The target is an HTH arsR-type domain-containing protein from unclassified Candidatus Bathyarchaeota, and the binder is a nanobody; residues are numbered sequentially along each chain.

Target sequence: MIDSEKAEKLLKALADKSRLQILECIQEGTSNPGEIAKDLNRHRSTIEKHLRVLLAARIVEKVPSLTKGGQLSVRYKVRENAVTLLAKIREAIKEDLG

Starting nanobody sequence: DVQLVESGGGLVQAGGSLRVSCAASGRTSLINAMGWFRQAPGKEREFVAAIGVFRDKTYYADSVKGRFTISRDSAKNTVYLQMNSLKPEDTAVYYCAAKVGASVLGPYEEEAYNYWGQGTQVTVSS

All structures, contacts and binding outcomes described here come from a structure prediction model; none has been measured in the laboratory.

### Mutant 1: V104M

The first mutant carries the substitution V104M in CDR3 of the starting nanobody, which serves as the first working design. It is predicted to bind about as tightly as its parent, so the working design stays unchanged. V104 packs against V63, R75 and K77 on the target's strands, and M104 rests on the same three residues. One nonpolar side chain replaces another, which probably explains the small effect. Elsewhere, the backbone of S29 gains a hydrogen bond to the target's R90, while A102 loses its packing on K77.

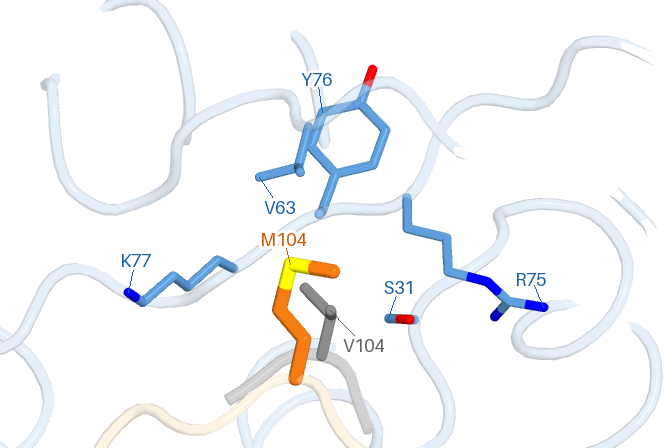
Close-up of V104M, with the old side chain in gray, the new one in orange and the target's S31, V63, R75, Y76 and K77 in blue. Only one of the repeated predictions is pictured each time, with dashes for its possible hydrogen bonds; the discussion ignores those that don't recur across predictions.

### Mutant 2: S103Y

The substitution S103Y, next door in CDR3, is predicted to bind more weakly, and it is not kept. S103 makes only slight contact with the target's I26 and K77. Y103, though far larger and aromatic, settles into no lasting contact with the target at all. A new hydrogen bond from the binder's Y59 to the target's T30 does not make up the difference. The likely reason is size: a bulky ring at this position appears to find no surface to rest on.

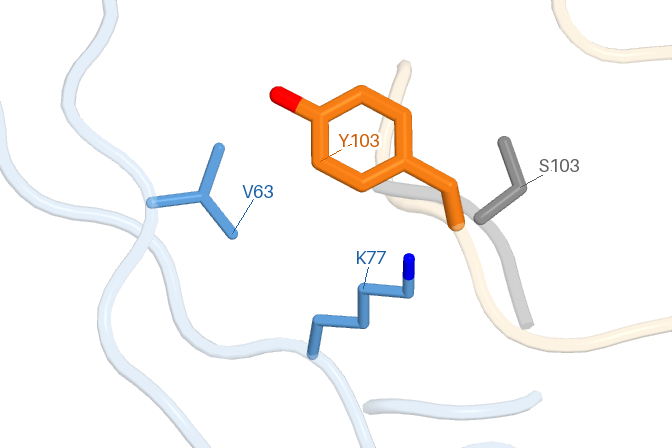
Close-up of S103Y, with the target's V63 and K77.

### Mutant 3: S103T

S103T tries a smaller change at the same position, and its predicted binding is level with that of the working design, which therefore stands. T103 keeps a light touch on the target's K77 but no longer reaches I26. Threonine adds little bulk to serine and keeps the hydroxyl group, so a near-neutral result fits a position that contributes little contact in either form.

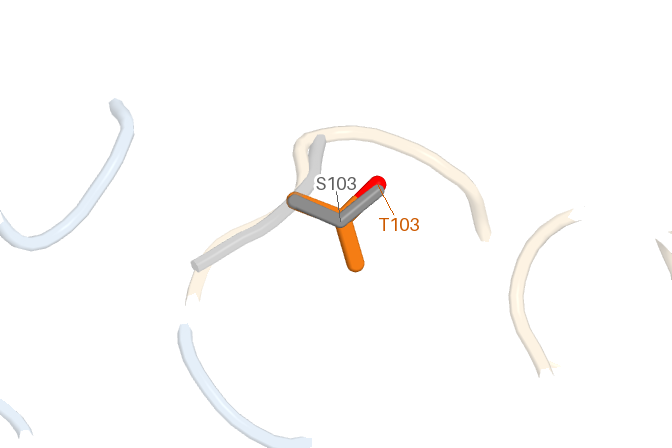
Close-up of S103T, where no target residue is close enough to be drawn.

### Mutant 4: F54D

With F54D, in CDR2, the nanobody is predicted to bind more weakly, and the substitution is dropped. F54 lies across the target's E24, Q27, E28 and R90, and its backbone hydrogen-bonds to E28. D54 forms a salt bridge with R90 but packs only on E24, whose negative charge it shares. The backbone hydrogen bonds from positions 54 and 55 to E28 also disappear, although Y59 gains one to E28 and the backbone of S29 gains one to R90. A small acid beside acidic residues is probably a poor exchange for a broad aromatic ring, even with one new salt bridge.

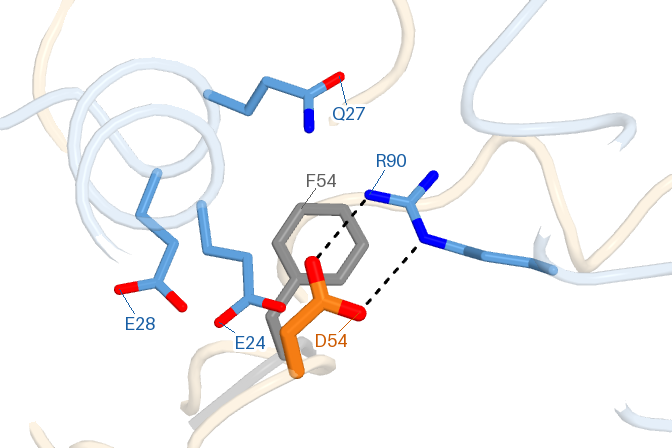
Close-up of F54D, with the target's E24, Q27, E28 and R90.

### Mutant 5: R55F and A102I

This mutant combines R55F in CDR2 with A102I in CDR3. It is predicted to bind more weakly, and neither substitution is carried forward. R55 forms salt bridges with the target's E28 and D39. F55 gives those up and packs on Q21, E24, C25 and L40 instead, while its backbone keeps the hydrogen bond to E28. I102 packs on E80, but the packing on K77 and the backbone hydrogen bond to E80 seen with A102 are gone. Lost charge pairing at position 55 may contribute, but the two changes cannot be separated here.

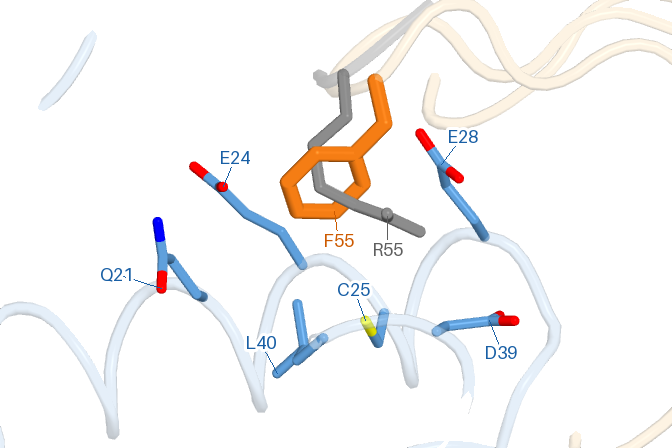
Close-up of R55F, with the target's Q21, E24, C25, E28, D39 and L40.

### Mutant 6: V104D

V104D returns to CDR3 with a charged side chain, and the prediction shows no clear change in binding. The working design remains as it was. Where V104 packs on V63, R75 and K77, D104 only grazes those residues along with S31 and Y76. Losing nonpolar packing without a penalty is unexpected. One possible reason is that the positive charges of R75 and K77 make an acid tolerable here, though no salt bridge is seen.

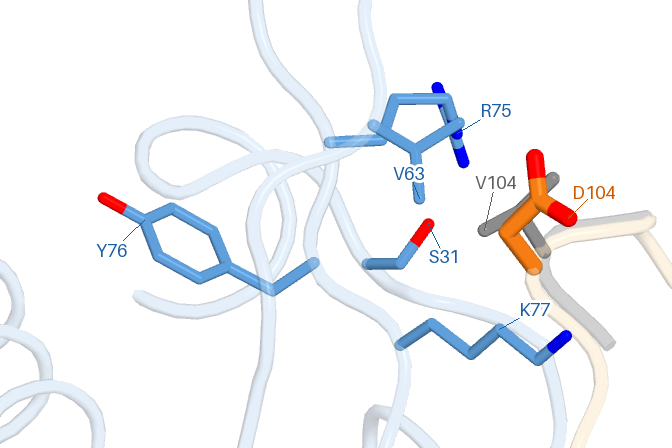
Close-up of V104D, with the target's S31, V63, R75, Y76 and K77.

### Mutant 7: F54Y

F54Y keeps an aromatic ring in CDR2 and is predicted to bind about as well as the working design, which is retained. Y54 preserves the packing on E24, Q27, E28 and R90 as well as the backbone hydrogen bond to E28, and it adds a hydrogen bond to R90. The extra bond brings no visible gain. The shared ring probably accounts for the similar result.

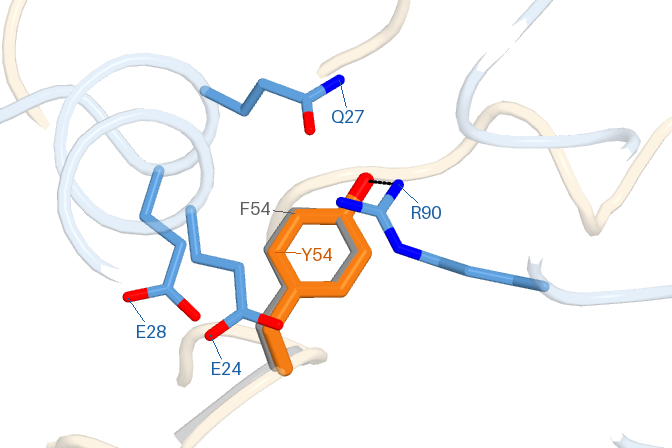
Close-up of F54Y, with the target's E24, Q27, E28 and R90.

### Mutant 8: N32Q and G52R

N32Q in CDR1 and G52R in CDR2 are made together, and this mutant is predicted to bind far more weakly. Both are discarded. In the working design N32 packs on the target's Q27, and G52 lies close to E28 with little contact. The model does not place the mutant reliably on the target, so there are no new contacts to compare. Both side chains grow, and crowding is a plausible cause, but the pair leaves open which one is responsible.

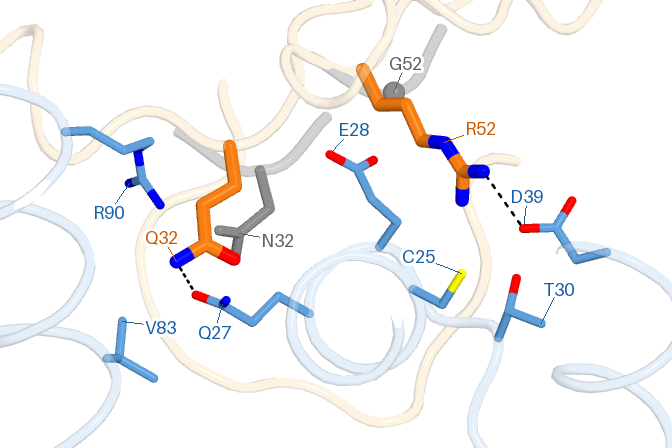
Close-up of N32Q and G52R, with the target's C25, Q27, E28, T30, D39, V83 and R90.

### Mutant 9: L30Y and V104I

L30Y in CDR1 is paired with V104I in CDR3, and the mutant is predicted to bind more tightly. It becomes the working design, with both substitutions. L30 makes only light contact with the target's A87, whereas Y30 packs on T84 and A87 along the same helix. I104 keeps its packing on K77 but gives up V63 and R75. N32 also gains a hydrogen bond to the backbone of Q27. The larger surface of Y30 may help, though the pairing prevents a firm assignment.

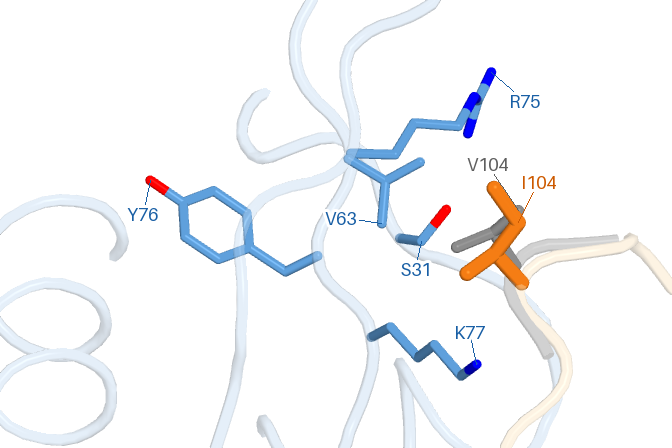
Close-up of V104I, with the target's S31, V63, R75, Y76 and K77.

### Mutant 10: R55T and V100T

R55T in CDR2 and V100T in CDR3 together give a mutant predicted to bind more tightly again, and both enter the working design. T55 loses the salt bridges of R55 with E28 and D39. In their place it packs on E28 and hydrogen-bonds to it, while the backbone hydrogen bond to E28 remains. Position 100 has no lasting target contact before or after. A short polar side chain may simply suit the surface beside E28, but an indirect effect of V100T cannot be excluded.

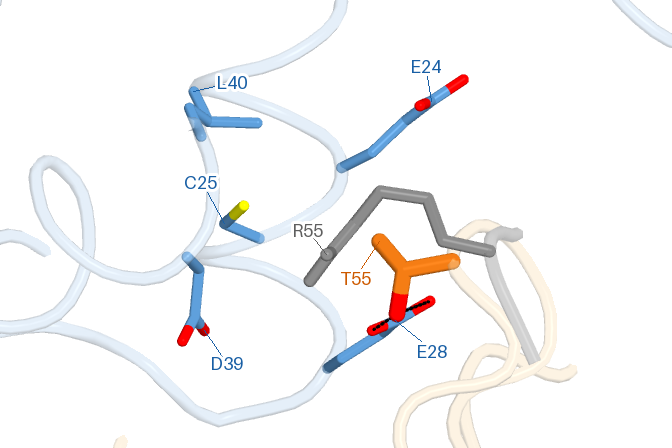
Close-up of R55T, with the target's E24, C25, E28, D39 and L40.

### Mutant 11: F54H and I104L

Changing F54H and I104L at once yields a mutant that is predicted to bind more weakly, so the working design keeps F54 and I104. H54 still packs on E24, E28 and R90 and keeps its backbone hydrogen bond to E28, but it no longer packs on Q27. L104 packs on V63, R75 and K77, adding R75 to what I104 covers. K99 now packs on E28, while N32 loses its hydrogen bond to the Q27 backbone. The smaller, more polar ring at position 54 is a possible cause, since position 104 loses no packing.

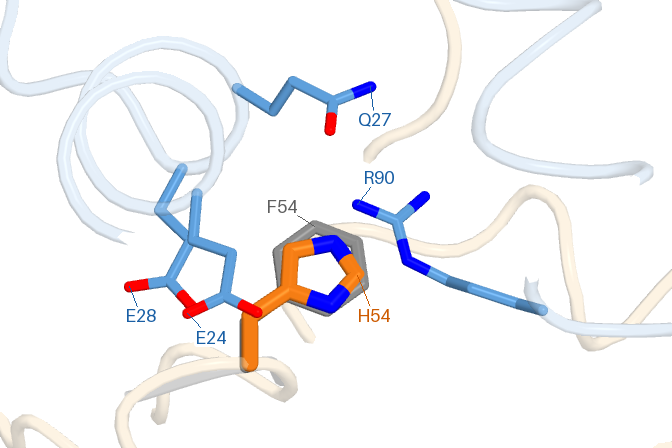
Close-up of F54H, with the target's E24, Q27, E28 and R90.

### Mutant 12: G106P

G106P, a single substitution in CDR3, is predicted to bind more tightly and joins the working design. The residue itself hardly changes its role: both G106 and P106 make only slight contact with the target's G29. The difference appears nearby, where I104 now also packs on S31 and R75. Proline is more rigid than glycine, so it may hold the loop in a shape that favors these contacts.

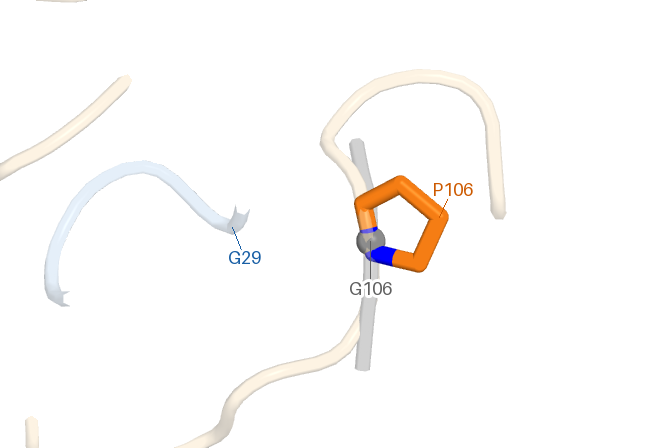
Close-up of G106P, with the target's G29.

### Mutant 13: K99F and G101P

K99F and G101P, both in CDR3, produce a mutant predicted to bind far more weakly, and both are rejected. K99 hydrogen-bonds through its side chain to the backbone of Q27; F99 cannot do so and packs on E28 and G29 instead. P101 packs on V83, which G101 only brushes. Y30 also reaches V83, and the backbone of I104 bonds to S31, yet A102 loses its packing on K77 and E80, and I104 its packing on S31. The rigid proline may have shifted the loop, but the contribution of each change is unresolved.

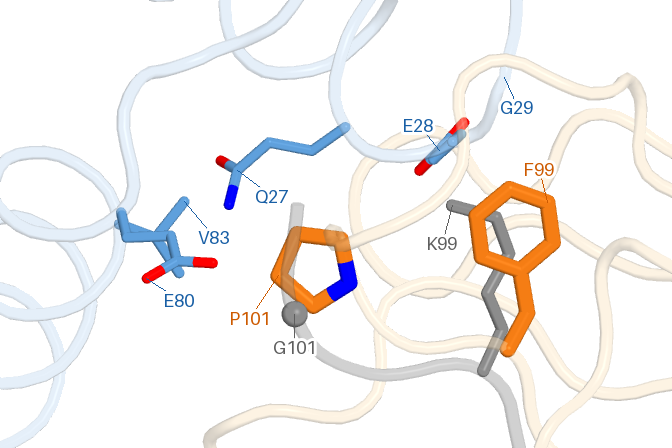
Close-up of K99F and G101P, with the target's Q27, E28, G29, E80 and V83.

### Mutant 14: F54E and P107R

F54E in CDR2 comes with P107R in CDR3, and the combination is predicted to bind far more weakly. The working design is left alone. It has F54 packed on E24, Q27, E28 and R90, and P107 in slight contact with E28. The mutant has no dependable predicted placement, so its own contacts cannot be read. Glutamate would bring negative charge toward E24 and E28, a likely problem, although P107R may also play a part.

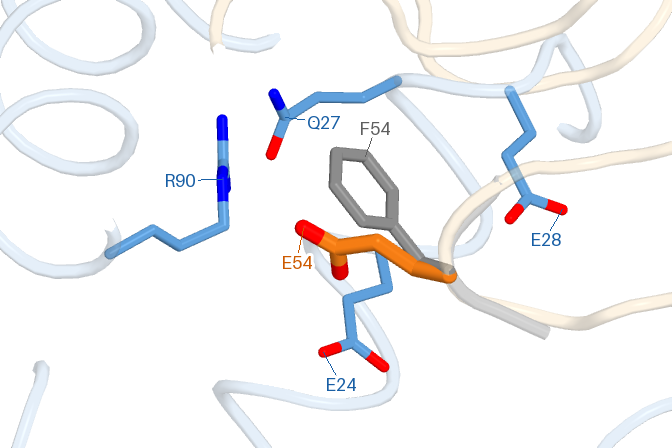
Close-up of F54E, with the mutant laid onto the earlier design's pose beside the target's E24, Q27, E28 and R90.

### Mutant 15: S29T and V53A

S29T in CDR1 and V53A in CDR2 leave predicted binding essentially level, and the working design does not change. T29 keeps every contact of S29: the hydrogen bond and packing on E91, and the backbone hydrogen bond to R90. A53 likewise keeps the backbone hydrogen bond to E28. Both changes are modest in size and add no charge, which fits the flat result.

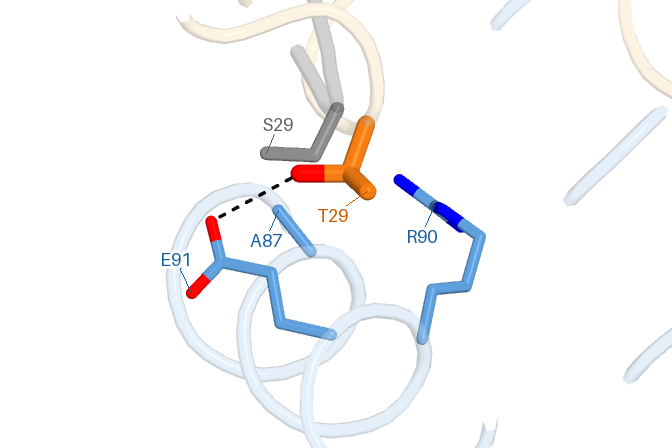
Close-up of S29T, with the target's A87, R90 and E91.

### Mutant 16: F54V and L105F

F54V in CDR2 and L105F in CDR3 give a mutant predicted to bind far more weakly, and neither is kept. V54 packs only on E24, losing Q27, E28 and R90, though its backbone still bonds to E28. F105 touches G29 lightly and no longer reaches E28, while I104 loses its packing on S31, V63 and R75. Valine is nonpolar but much smaller than phenylalanine, which probably matters at position 54; the effect of L105F remains entangled with it.

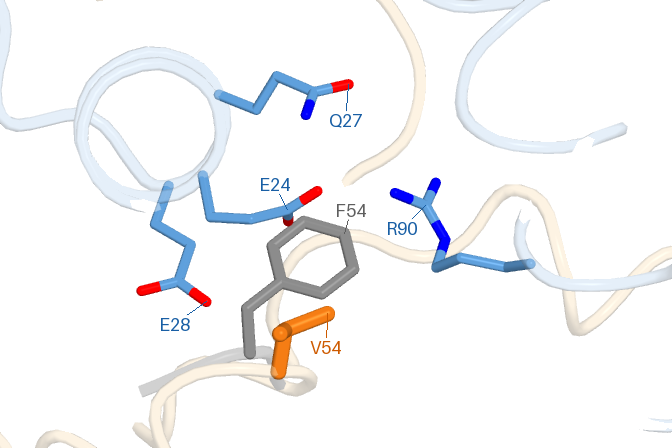
Close-up of F54V, with the target's E24, Q27, E28 and R90.

### Mutant 17: Y30M

Y30M, alone in CDR1, is predicted to bind about as tightly as the working design, which keeps Y30. The tyrosine packs on T84 and A87, while M30 makes only slight contact with V83 and A87. The contacts shrink without a matching predicted loss, so they do not explain the result. An aromatic ring does not appear to be essential here.

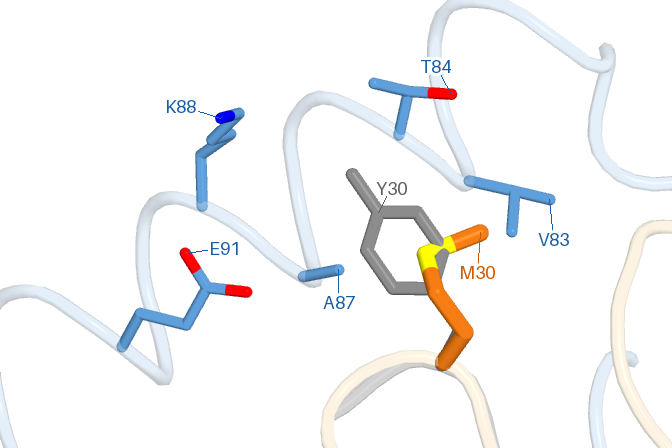
Close-up of Y30M, with the target's V83, T84, A87, K88 and E91.

### Mutant 18: S29K and V53D

S29K in CDR1 and V53D in CDR2 form a mutant that is predicted to bind more weakly, and the working design stands. K29 loses both hydrogen bonds of S29, to R90 and E91, and only skims A87, R90 and E91. D53 keeps the backbone hydrogen bond to E28. A positive charge near R90 and a negative one near E28 are both plausible liabilities, and the pair does not tell them apart.

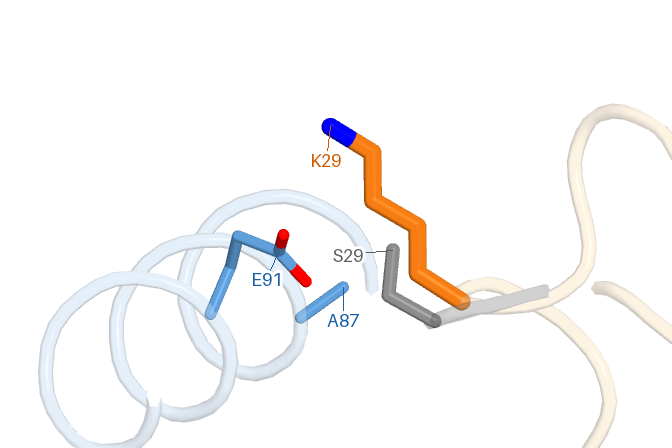
Close-up of S29K, with the target's A87 and E91.

### Mutant 19: V53R and P106N

V53R in CDR2 and P106N in CDR3 together are predicted to bind more weakly, and both are set aside. R53 retains the backbone hydrogen bond to E28, and N106 touches G29 as lightly as P106 does. The listed contacts therefore do not explain the loss. Giving up the rigidity of proline may contribute, but R53 could equally be involved.

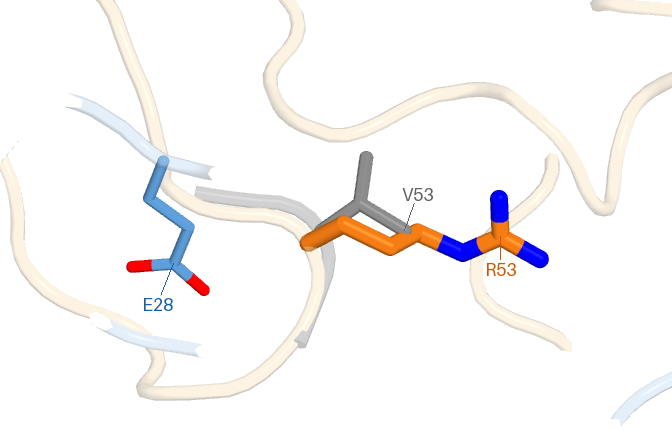
Close-up of V53R, with the target's E28.

### The final design

The best design overall is the working design from mutant 12, which carries L30Y, R55T, V100T, V104I and G106P. It is predicted to bind far more tightly than the starting nanobody.

Final nanobody sequence: DVQLVESGGGLVQAGGSLRVSCAASGRTSYINAMGWFRQAPGKEREFVAAIGVFTDKTYYADSVKGRFTISRDSAKNTVYLQMNSLKPEDTAVYYCAAKTGASILPPYEEEAYNYWGQGTQVTVSS

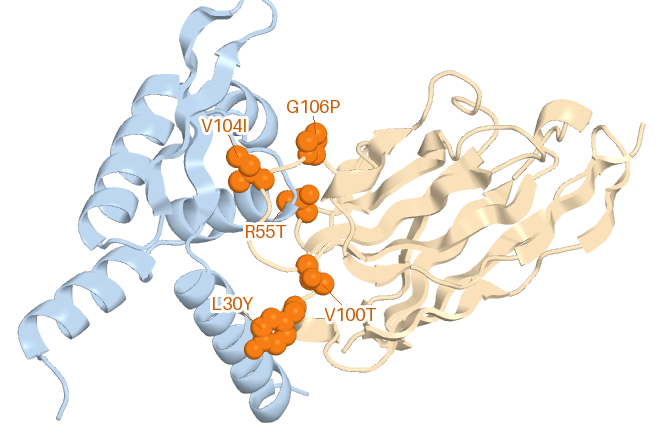
The whole final complex, with the target in pale blue, the binder in pale orange and the side chains that differ from the start as orange spheres.

### What this target wants from a binder

The predictions favor a large aromatic side chain at position 54, set against E24, Q27, E28 and R90. Phenylalanine and tyrosine perform alike, and aspartate alone is worse. Histidine, glutamate and valine also appear in weaker mutants, each alongside a second change. Next to it, threonine at position 55 accompanies a gain and bonds to E28, although V100T arrived with it.

At position 29, a small hydroxyl side chain suits E91; lysine is doubtful, having been tried only with V53D. Position 53 accepts valine or alanine, while charged residues there occur only in weaker pairs. Position 30 takes tyrosine or methionine against the helix around A87.

In CDR3, K99 is worth keeping for its hydrogen bond to the Q27 backbone, and K57 in CDR2 for its salt bridge with D39, though K57 was never varied and K99 only in a pair. Position 104 faces V63, R75 and K77 and is tolerant, even of aspartate. Position 103 is best kept small, and proline at 106 is favored over glycine. The predictions advise against acids at position 54, bulk at 103, and the pairs N32Q with G52R and K99F with G101P.